How does a small protein grip a surface that is both acidic and greasy? Exposed carboxylates are costly to strip of water unless they gain a polar partner, while leucines and isoleucines favor close, nonpolar company. The two kinds lie side by side on our target, an XRE-family helix-turn-helix DNA-binding transcriptional regulator from Alphaproteobacteria.

Target sequence: MNEMVTIPKDEYLRLKAIEEDMADLTSAADILSRIKAGTEELIPSAVVDRLLAGDPPLSVWREHRRLSQAELARQSGVNRIQIIDIEAGRKTGSAATLKKLATALQVDMDDLFDDQDQ

Starting minibinder, 69 residues: MLELLRRRGYTEEEAREAARELIERVRRAPFGSPRLKRVQYRLALRQFAAAGGDPEIFVEALREVVAER

Predicted structure:
């Protein structure tokens, strides 16, 4: 179709909201599927509360796994100074670095996502 | 509302209301990206399930909230 269509601003915003809602439903369905398959770790409310409070995700998960920064460095192959800098918010960490950390912590890369980095 | 799921037997409707509260908190937060919103829904659903909520009830509650537009 090569015809232009003009719609009211309110209708455009409504259509965008529908698109966002469909994306939200897709995300929730994916997570539900993983919980049913046993591949999604259910986590204690205390850990969730720290994440929602804005604590650095890398710190939260490392401490949940009972690892020091030095132990995480050894298990992940990531330099200890990089881990310290990421937890302090001084450094973002490359995708490759975050994948190594996520693997060592047995979490998804999304579990380490920090809003400050995007 | 999550306290309700932990402290005593709950009805399906009580679970739906707890899920709805979590969903509306995510939807109303001033988020900047779809990735962040996905992460927040993941946390909310994992929290609901950890409290003993049926995750299918959460997804159904989300469908209801979306349909209320």
């Amino acid at each position: 179709m090569n015809e232009m269509v003009t719609i009211p601003k309110d209708e455009y915003l409504r259509l965008k909201a529908i698109e966002e809602d469909m994306a939200d439903l897709t995300s929730a369905a994916d997570i539900l599927s993983r919980i049913k398959a046993g591949t999604e770790e259910l986590i204690p409310s205390a850990v969730v509360d720290r994440l929602l409070a804005g604590d650095p995700p890398l710190s939260v998960w490392r401490e949940h796994r009972r690892l020091s920064q030095a132990e995480l460095a050894r298990q992940s192959g990531v330099n200890r100074i990089q881990i310290i800098d990421i937890e302090a918010g001084r450094k973002t960490g490359s995708a490759a670095t975050l994948k190594k950390l996520a693997t060592a912590l047995q979490v998804d890369m999304d579990d380490l996502f920090d809003d400050q980095d995007q | 509302m999550l306290e309700l799921l932990r402290r005593r037997g709950y009805t399906e409707e009580e679970a739906r209301e707890a899920a709805r509260e979590l969903i509306e908190r995510v939807r109303r937060a001033p988020f900047g990206s779809p990735r962040l919103k996905r992460v927040q829904y993941r946390l909310a659903l994992r929290q609901f399930a950890a409290a003993g909520g049926d995750p299918e009830i959460f997804v159904e509650a989300l469908r209801e909230v979306v349909a209320e537009r």

The binder meets the target mainly through its third and fourth helices. Each step mutates the parent, meaning the best design so far. All structures and binding effects here are model predictions, and experiments could tell a different story.

## Step 1: Position 46

Mutating R to W at position 46 is predicted to destabilize the complex. In the parent, this helix 3 arginine forms salt bridges with the target's E40 and D111, hydrogen bonds to the backbone of its E41 and leans against its I43. Tryptophan is bulky and uncharged, so it probably cannot fill that role. The variant cannot be placed reliably on the target, and the parent stays.

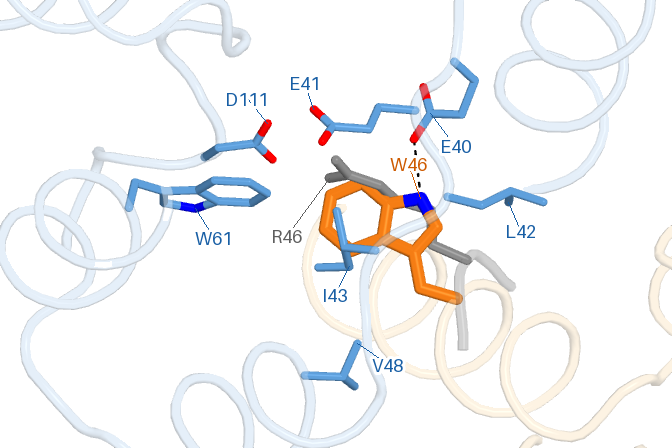
R to W at position 46 near target E40, E41, I43 and D111, with the old side chain gray, the new one orange and target residues blue. Here and below, any dashes link polar atoms that lie close in one sampled model; the description keeps to bonds found in a majority of the models.

## Step 2: Position 42

With R to F at position 42, predicted affinity falls sharply. The binder's R42, one turn earlier on helix 3, touches target I31 and pairs with target E40, D108 and D111, although it also lies near the target's positive R34. Phenylalanine removes that repulsion but offers the carboxylates nothing, which is likely the greater cost. No dependable binding geometry emerges, and the mutation is dropped.

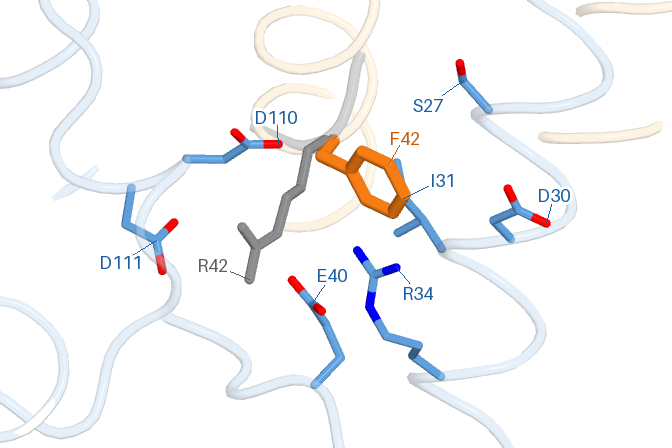
R to F at position 42, with the variant overlaid on the parent's pose, near target I31, R34, E40 and D111.

## Step 3: Position 40

The variant with Q to M at position 40 underperforms in silico. The binder's glutamine, on helix 3, only grazes target L52, whereas methionine rests against both L51 and L52. Binder P34 and R38 also gain contact with target E20 and A23, respectively. These changes look favorable and do not explain the result. We keep the parent.

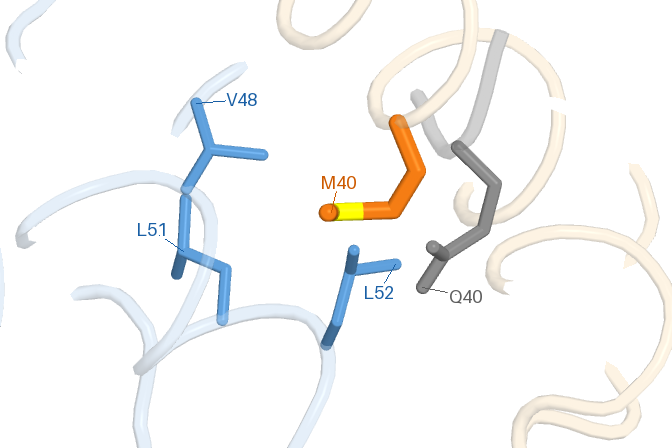
Q to M at position 40, beside target V48, L51 and L52.

## Step 4: Position 27

Changing R to S at position 27 is expected to reduce affinity. From helix 2, the binder's arginine reaches across to form a salt bridge with target D21. Serine is short and neutral and makes no lasting contact with the target. The missing charge pair plausibly accounts for the decline in this parent, so arginine stays.

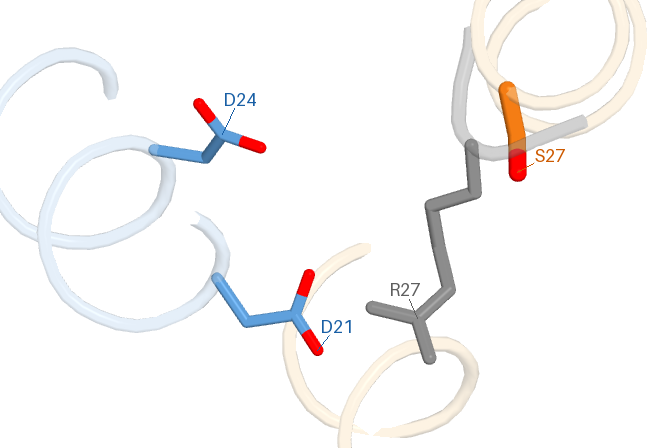
R to S at position 27, with target D21 and D24.

## Step 5: Position 62

Predicted affinity falls with L to T at position 62. The binder's leucine projects from helix 4 onto target D24 and L25, and with threonine the pose becomes uncertain. Threonine is shorter and branches at its beta carbon, so it may both lose reach and sit less comfortably in a helix. Leucine is retained.

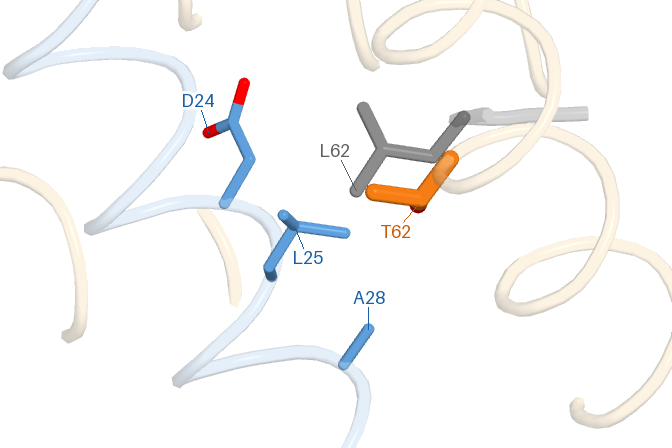
L to T at position 62, near target D24, L25 and A28.

## Step 6: Positions 38 and 46

Together, R to K at position 38 and R to E at position 46 are predicted to destabilize the complex severely. The binder's R38, on helix 3, only brushes target S27, I31 and D110, and lysine keeps its charge. Glutamate at 46, however, reverses the charge facing target E40 and D111. Repulsion there is the natural suspect, though the pair does not isolate it. The variant has no trustworthy pose and is discarded.

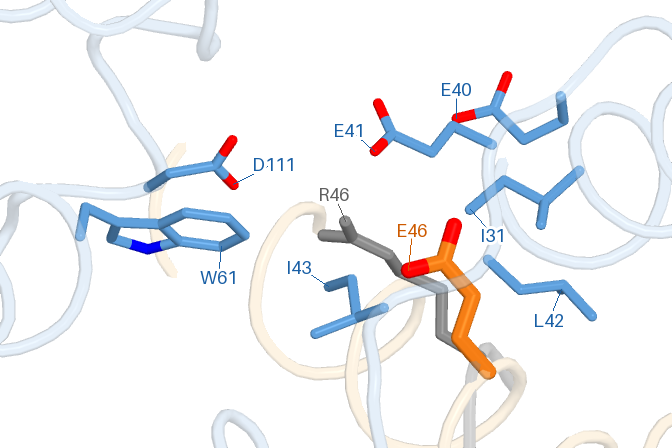
R to E at position 46, among target E40, E41, I43 and D111.

## Step 7: Positions 43 and 45

A double mutation, L to T at position 43 and L to T at position 45, underperforms in silico. These helix 3 leucines cover separate nonpolar patches: the binder's L43 meets target L51 and L52, and its L45 meets target I31 and I35. Afterward, binder T43 touches target V48 instead, and T45 has no steady partner. Less buried hydrocarbon is a likely cause, but we cannot divide the loss between the positions. Both leucines stay.

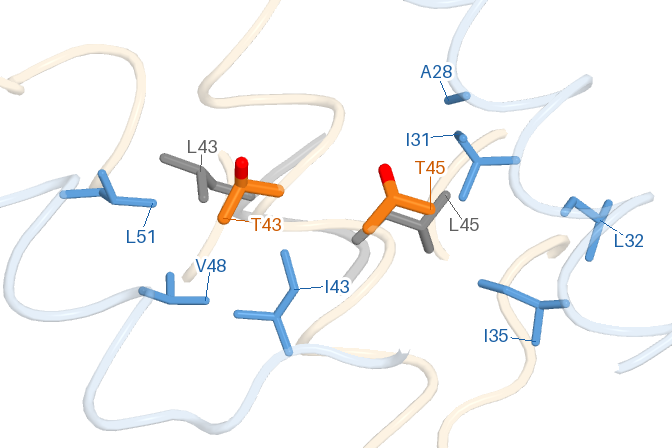
L to T at positions 43 and 45, with target I31, I35, V48 and L51.

## Step 8: Position 66

Mutating V to Q at position 66 is expected to enhance affinity. The binder's valine, late in helix 4, lies against target D21 and L25. Glutamine keeps the contact with D21 and hydrogen bonds to its backbone, suggesting that a polar group suits this acidic spot.

Elsewhere, binder R25 reaches target L52 and binder K37 pairs with target E20. Salt bridges from binder R27 to target D21 and from binder R46 to target D111 disappear, so neither seems indispensable. This variant becomes the parent.

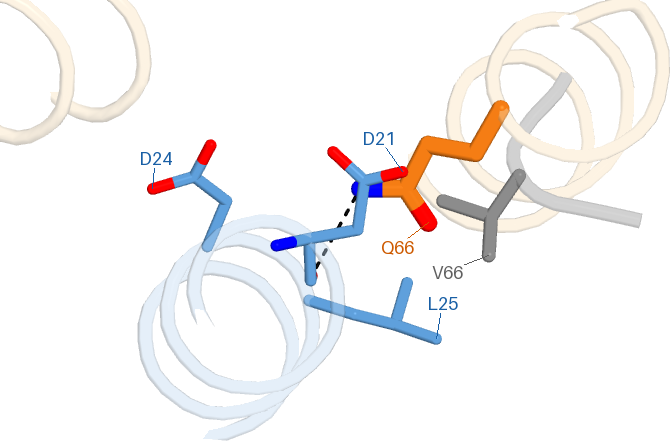
V to Q at position 66, beside target D21, D24 and L25.

## Step 9: Positions 49 and 62

Predicted affinity drops steeply when A to E at position 49 is combined with L to V at position 62. The binder's A49, on helix 3, nestles against target I35 and L42, where a larger, charged group would probably be crowded and poorly hydrated. Valine at 62, like threonine earlier, is short and beta-branched and may fail to reach target L25. Either mutation could be responsible, and the model finds no convincing arrangement for the complex. Neither is kept.

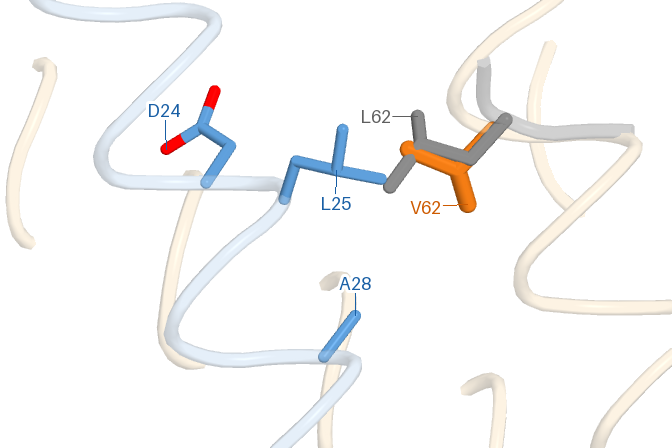
L to V at position 62, with the variant superimposed on the parent's pose, near target D24, L25 and A28.

## Step 10: Positions 35 and 39

The pairing of R to N at position 35 with V to N at position 39 is expected to reduce affinity. On helix 3, binder R35 lightly touches target D110 and F113, while binder V39 sits against D110. In the variant, N35 loses steady contact and N39 only skims D110. Binder R46 recovers its salt bridge to target D111, but apparently this cannot offset the looser fit and lost positive charge. The parent stands.

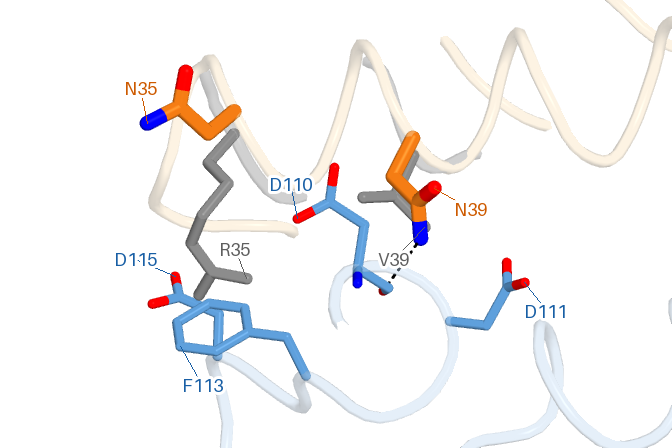
R to N at position 35 and V to N at position 39, near target D110, D111, F113 and D115.

## Step 11: Position 66

With Q to T at position 66, predicted affinity is essentially unchanged. Threonine still touches target D21 but lacks the hydrogen bond to its backbone. Binder P34 and L36 gain contact with target E20 and D115, respectively, while binder R63 leaves target L25.

Threonine resembles the original valine in shape but carries a hydroxyl, so polarity may matter more here than one particular hydrogen bond. With no clear gain, glutamine stays.

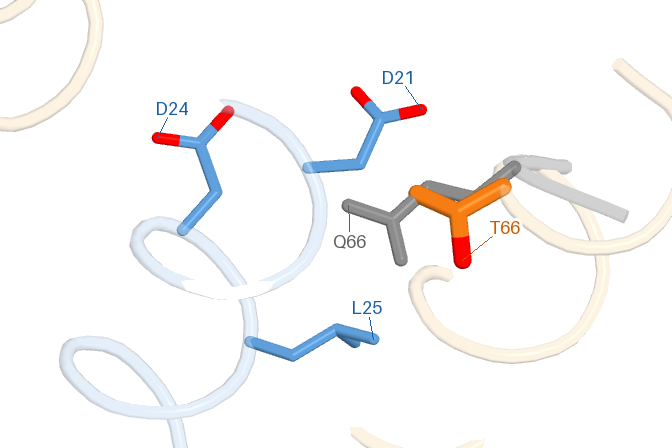
Q to T at position 66, with target D21, D24 and L25.

## Step 12: Position 37

Changing K to R at position 37 is predicted to stabilize the complex. The binder's lysine, on helix 3, already forms salt bridges with target E20 and D24. Arginine keeps these and also lies snugly against D24, perhaps because its broad, flat guanidinium group fits the carboxylates better than a compact amine does.

Binder S33 gains a backbone hydrogen bond to target D115, binder L36 touches that same residue, and binder R46 again pairs with target D111. Any of these may contribute. R37 is carried forward.

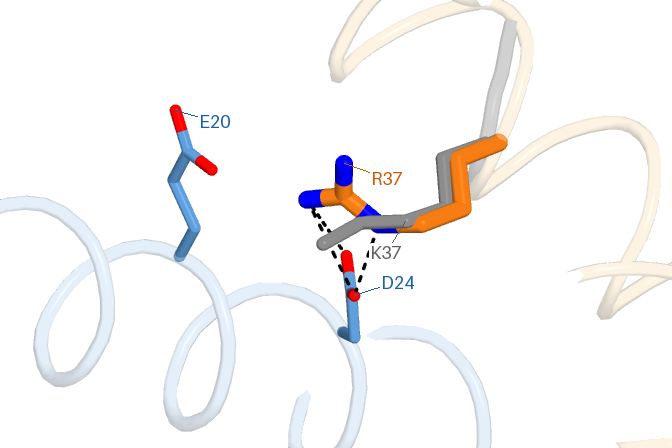
K to R at position 37, facing target E20 and D24.

## Step 13: Positions 40 and 63

The combination of Q to M at position 40 and R to A at position 63 outperforms the parent in silico. Binder Q40 touches only target L52, while M40 spreads across V48, L51 and L52. On helix 4, alanine preserves the arginine's contact with target L25 while removing a charge beside that nonpolar residue.

Binder F31 now meets target L52. Binder R42 hydrogen bonds to target S27, losing both its proximity to target R34 and its salt bridge to target D108, and binder R37 fits less closely against target D24.

Methionine alone underperformed in step 3, on an earlier parent, so we cannot simply credit it here. The gain could reflect A63, the pairing or the changed background. Both mutations enter the new parent.

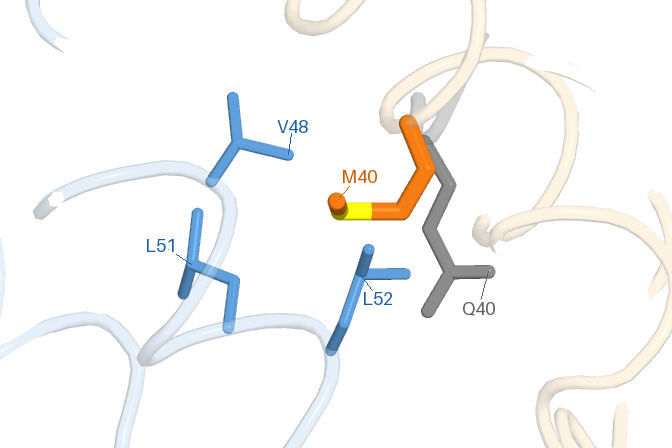
Q to M at position 40, with target V48, L51 and L52.

## Step 14: Position 39

V to E at position 39 is expected to reduce affinity greatly. The binder's valine rests against target D110, so glutamate would bring a negative charge up to an acidic stretch that also includes D111 and D114. Repulsion is the likely problem, and the binder's placement becomes unreliable. Valine remains.

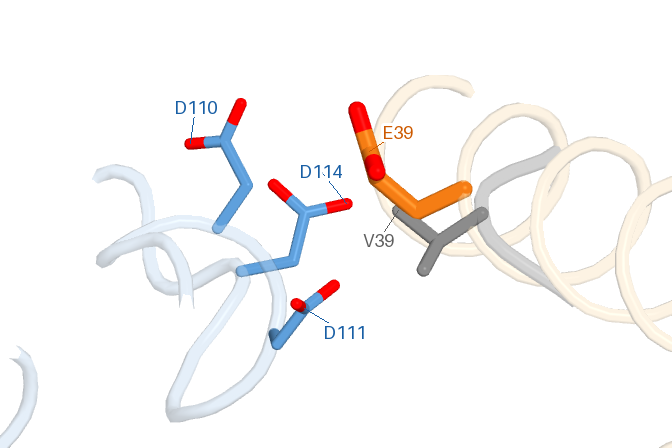
V to E at position 39, near target D110, D111 and D114.

## Step 15: Positions 33 and 47

The variant carrying S to A at position 33 and Q to R at position 47 underperforms by a wide margin in silico. Binder S33, in a loop, has only glancing contact with target D115 and D117, and A33 makes a backbone hydrogen bond to D115. On helix 3, binder R47 touches target S45 and V48 just as glutamine does.

These local contacts do not explain so large a decline. Losses farther away may contribute: binder R38 gives up its salt bridge to target D24, binder R42 its hydrogen bond to target S27, and binder Q66 its contact with target L25. Both mutations are rejected.

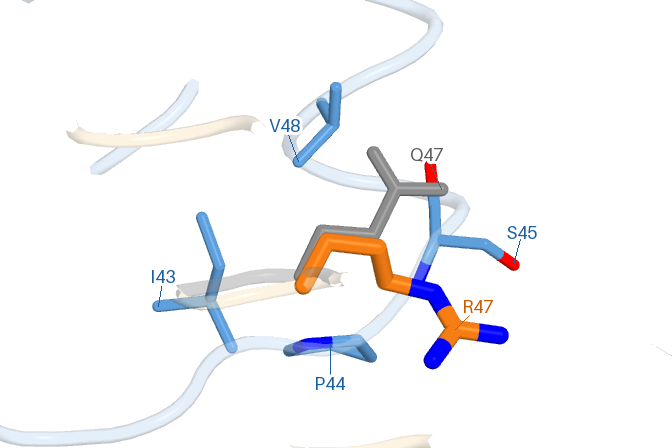
Q to R at position 47, beside target I43, P44, S45 and V48.

## Step 16: Position 43

Mutating L to D at position 43 is predicted to destabilize the complex strongly. In this parent, the binder's leucine lies against target I43 and W61. Aspartate would put a short, charged side chain on that nonpolar surface, probably shedding water without gaining a partner. No credible pose is found, and leucine is kept.

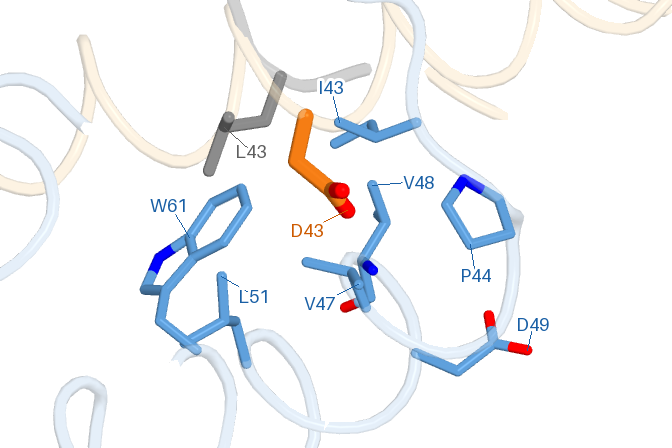
L to D at position 43, with the variant overlaid on the parent's pose, near target I43, V48, L51 and W61.

## The resulting design

The best design overall comes from step 13. It carries K to R at position 37, Q to M at position 40, R to A at position 63 and V to Q at position 66. It far outperforms the starting binder in silico, and its interface is modelled with confidence.

Final sequence: MLELLRRRGYTEEEAREAARELIERVRRAPFGSPRLRRVMYRLALRQFAAAGGDPEIFVEALAEVQAER

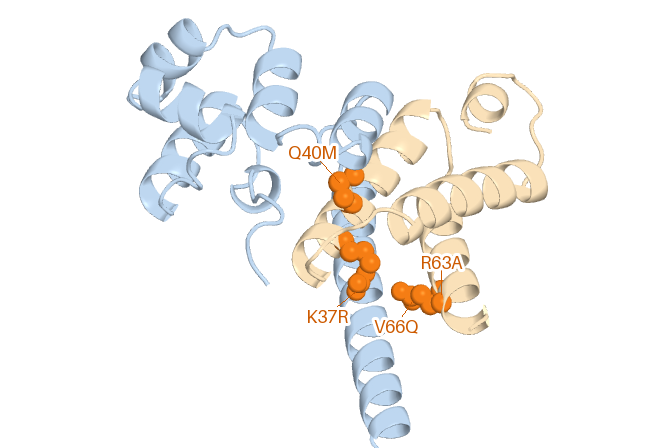
The whole final complex, with the target pale blue, the binder pale orange and side chains that differ from the start as orange spheres.

## What this target wants

The predictions favor a binder whose third helix carries most of the interface, with arginines at the target's polar sites. Binder R37 and R38 meet target D24, binder R42 hydrogen bonds to target S27, and binder R46 engages target E40 and the backbone of E41.

Among these charges, the predictions favor nonpolar side chains of suitable size. Binder L43 covers target I43 and W61, binder L45 covers target I31 and I35, and the small binder A49 fits against target I35 and L42. On helix 4, position 62 prefers leucine against target L25, while position 66 does best with a neutral polar residue beside target D21. Binder M40 and A63 are supported only as a pair.

The changes to avoid are aromatic replacements for binder R42 and R46, shortened interface leucines, and acidic residues facing either the target's carboxylates or its hydrophobic patches. Some of these warnings rest on double mutations, and even a promising new contact needs testing in the design that will carry it.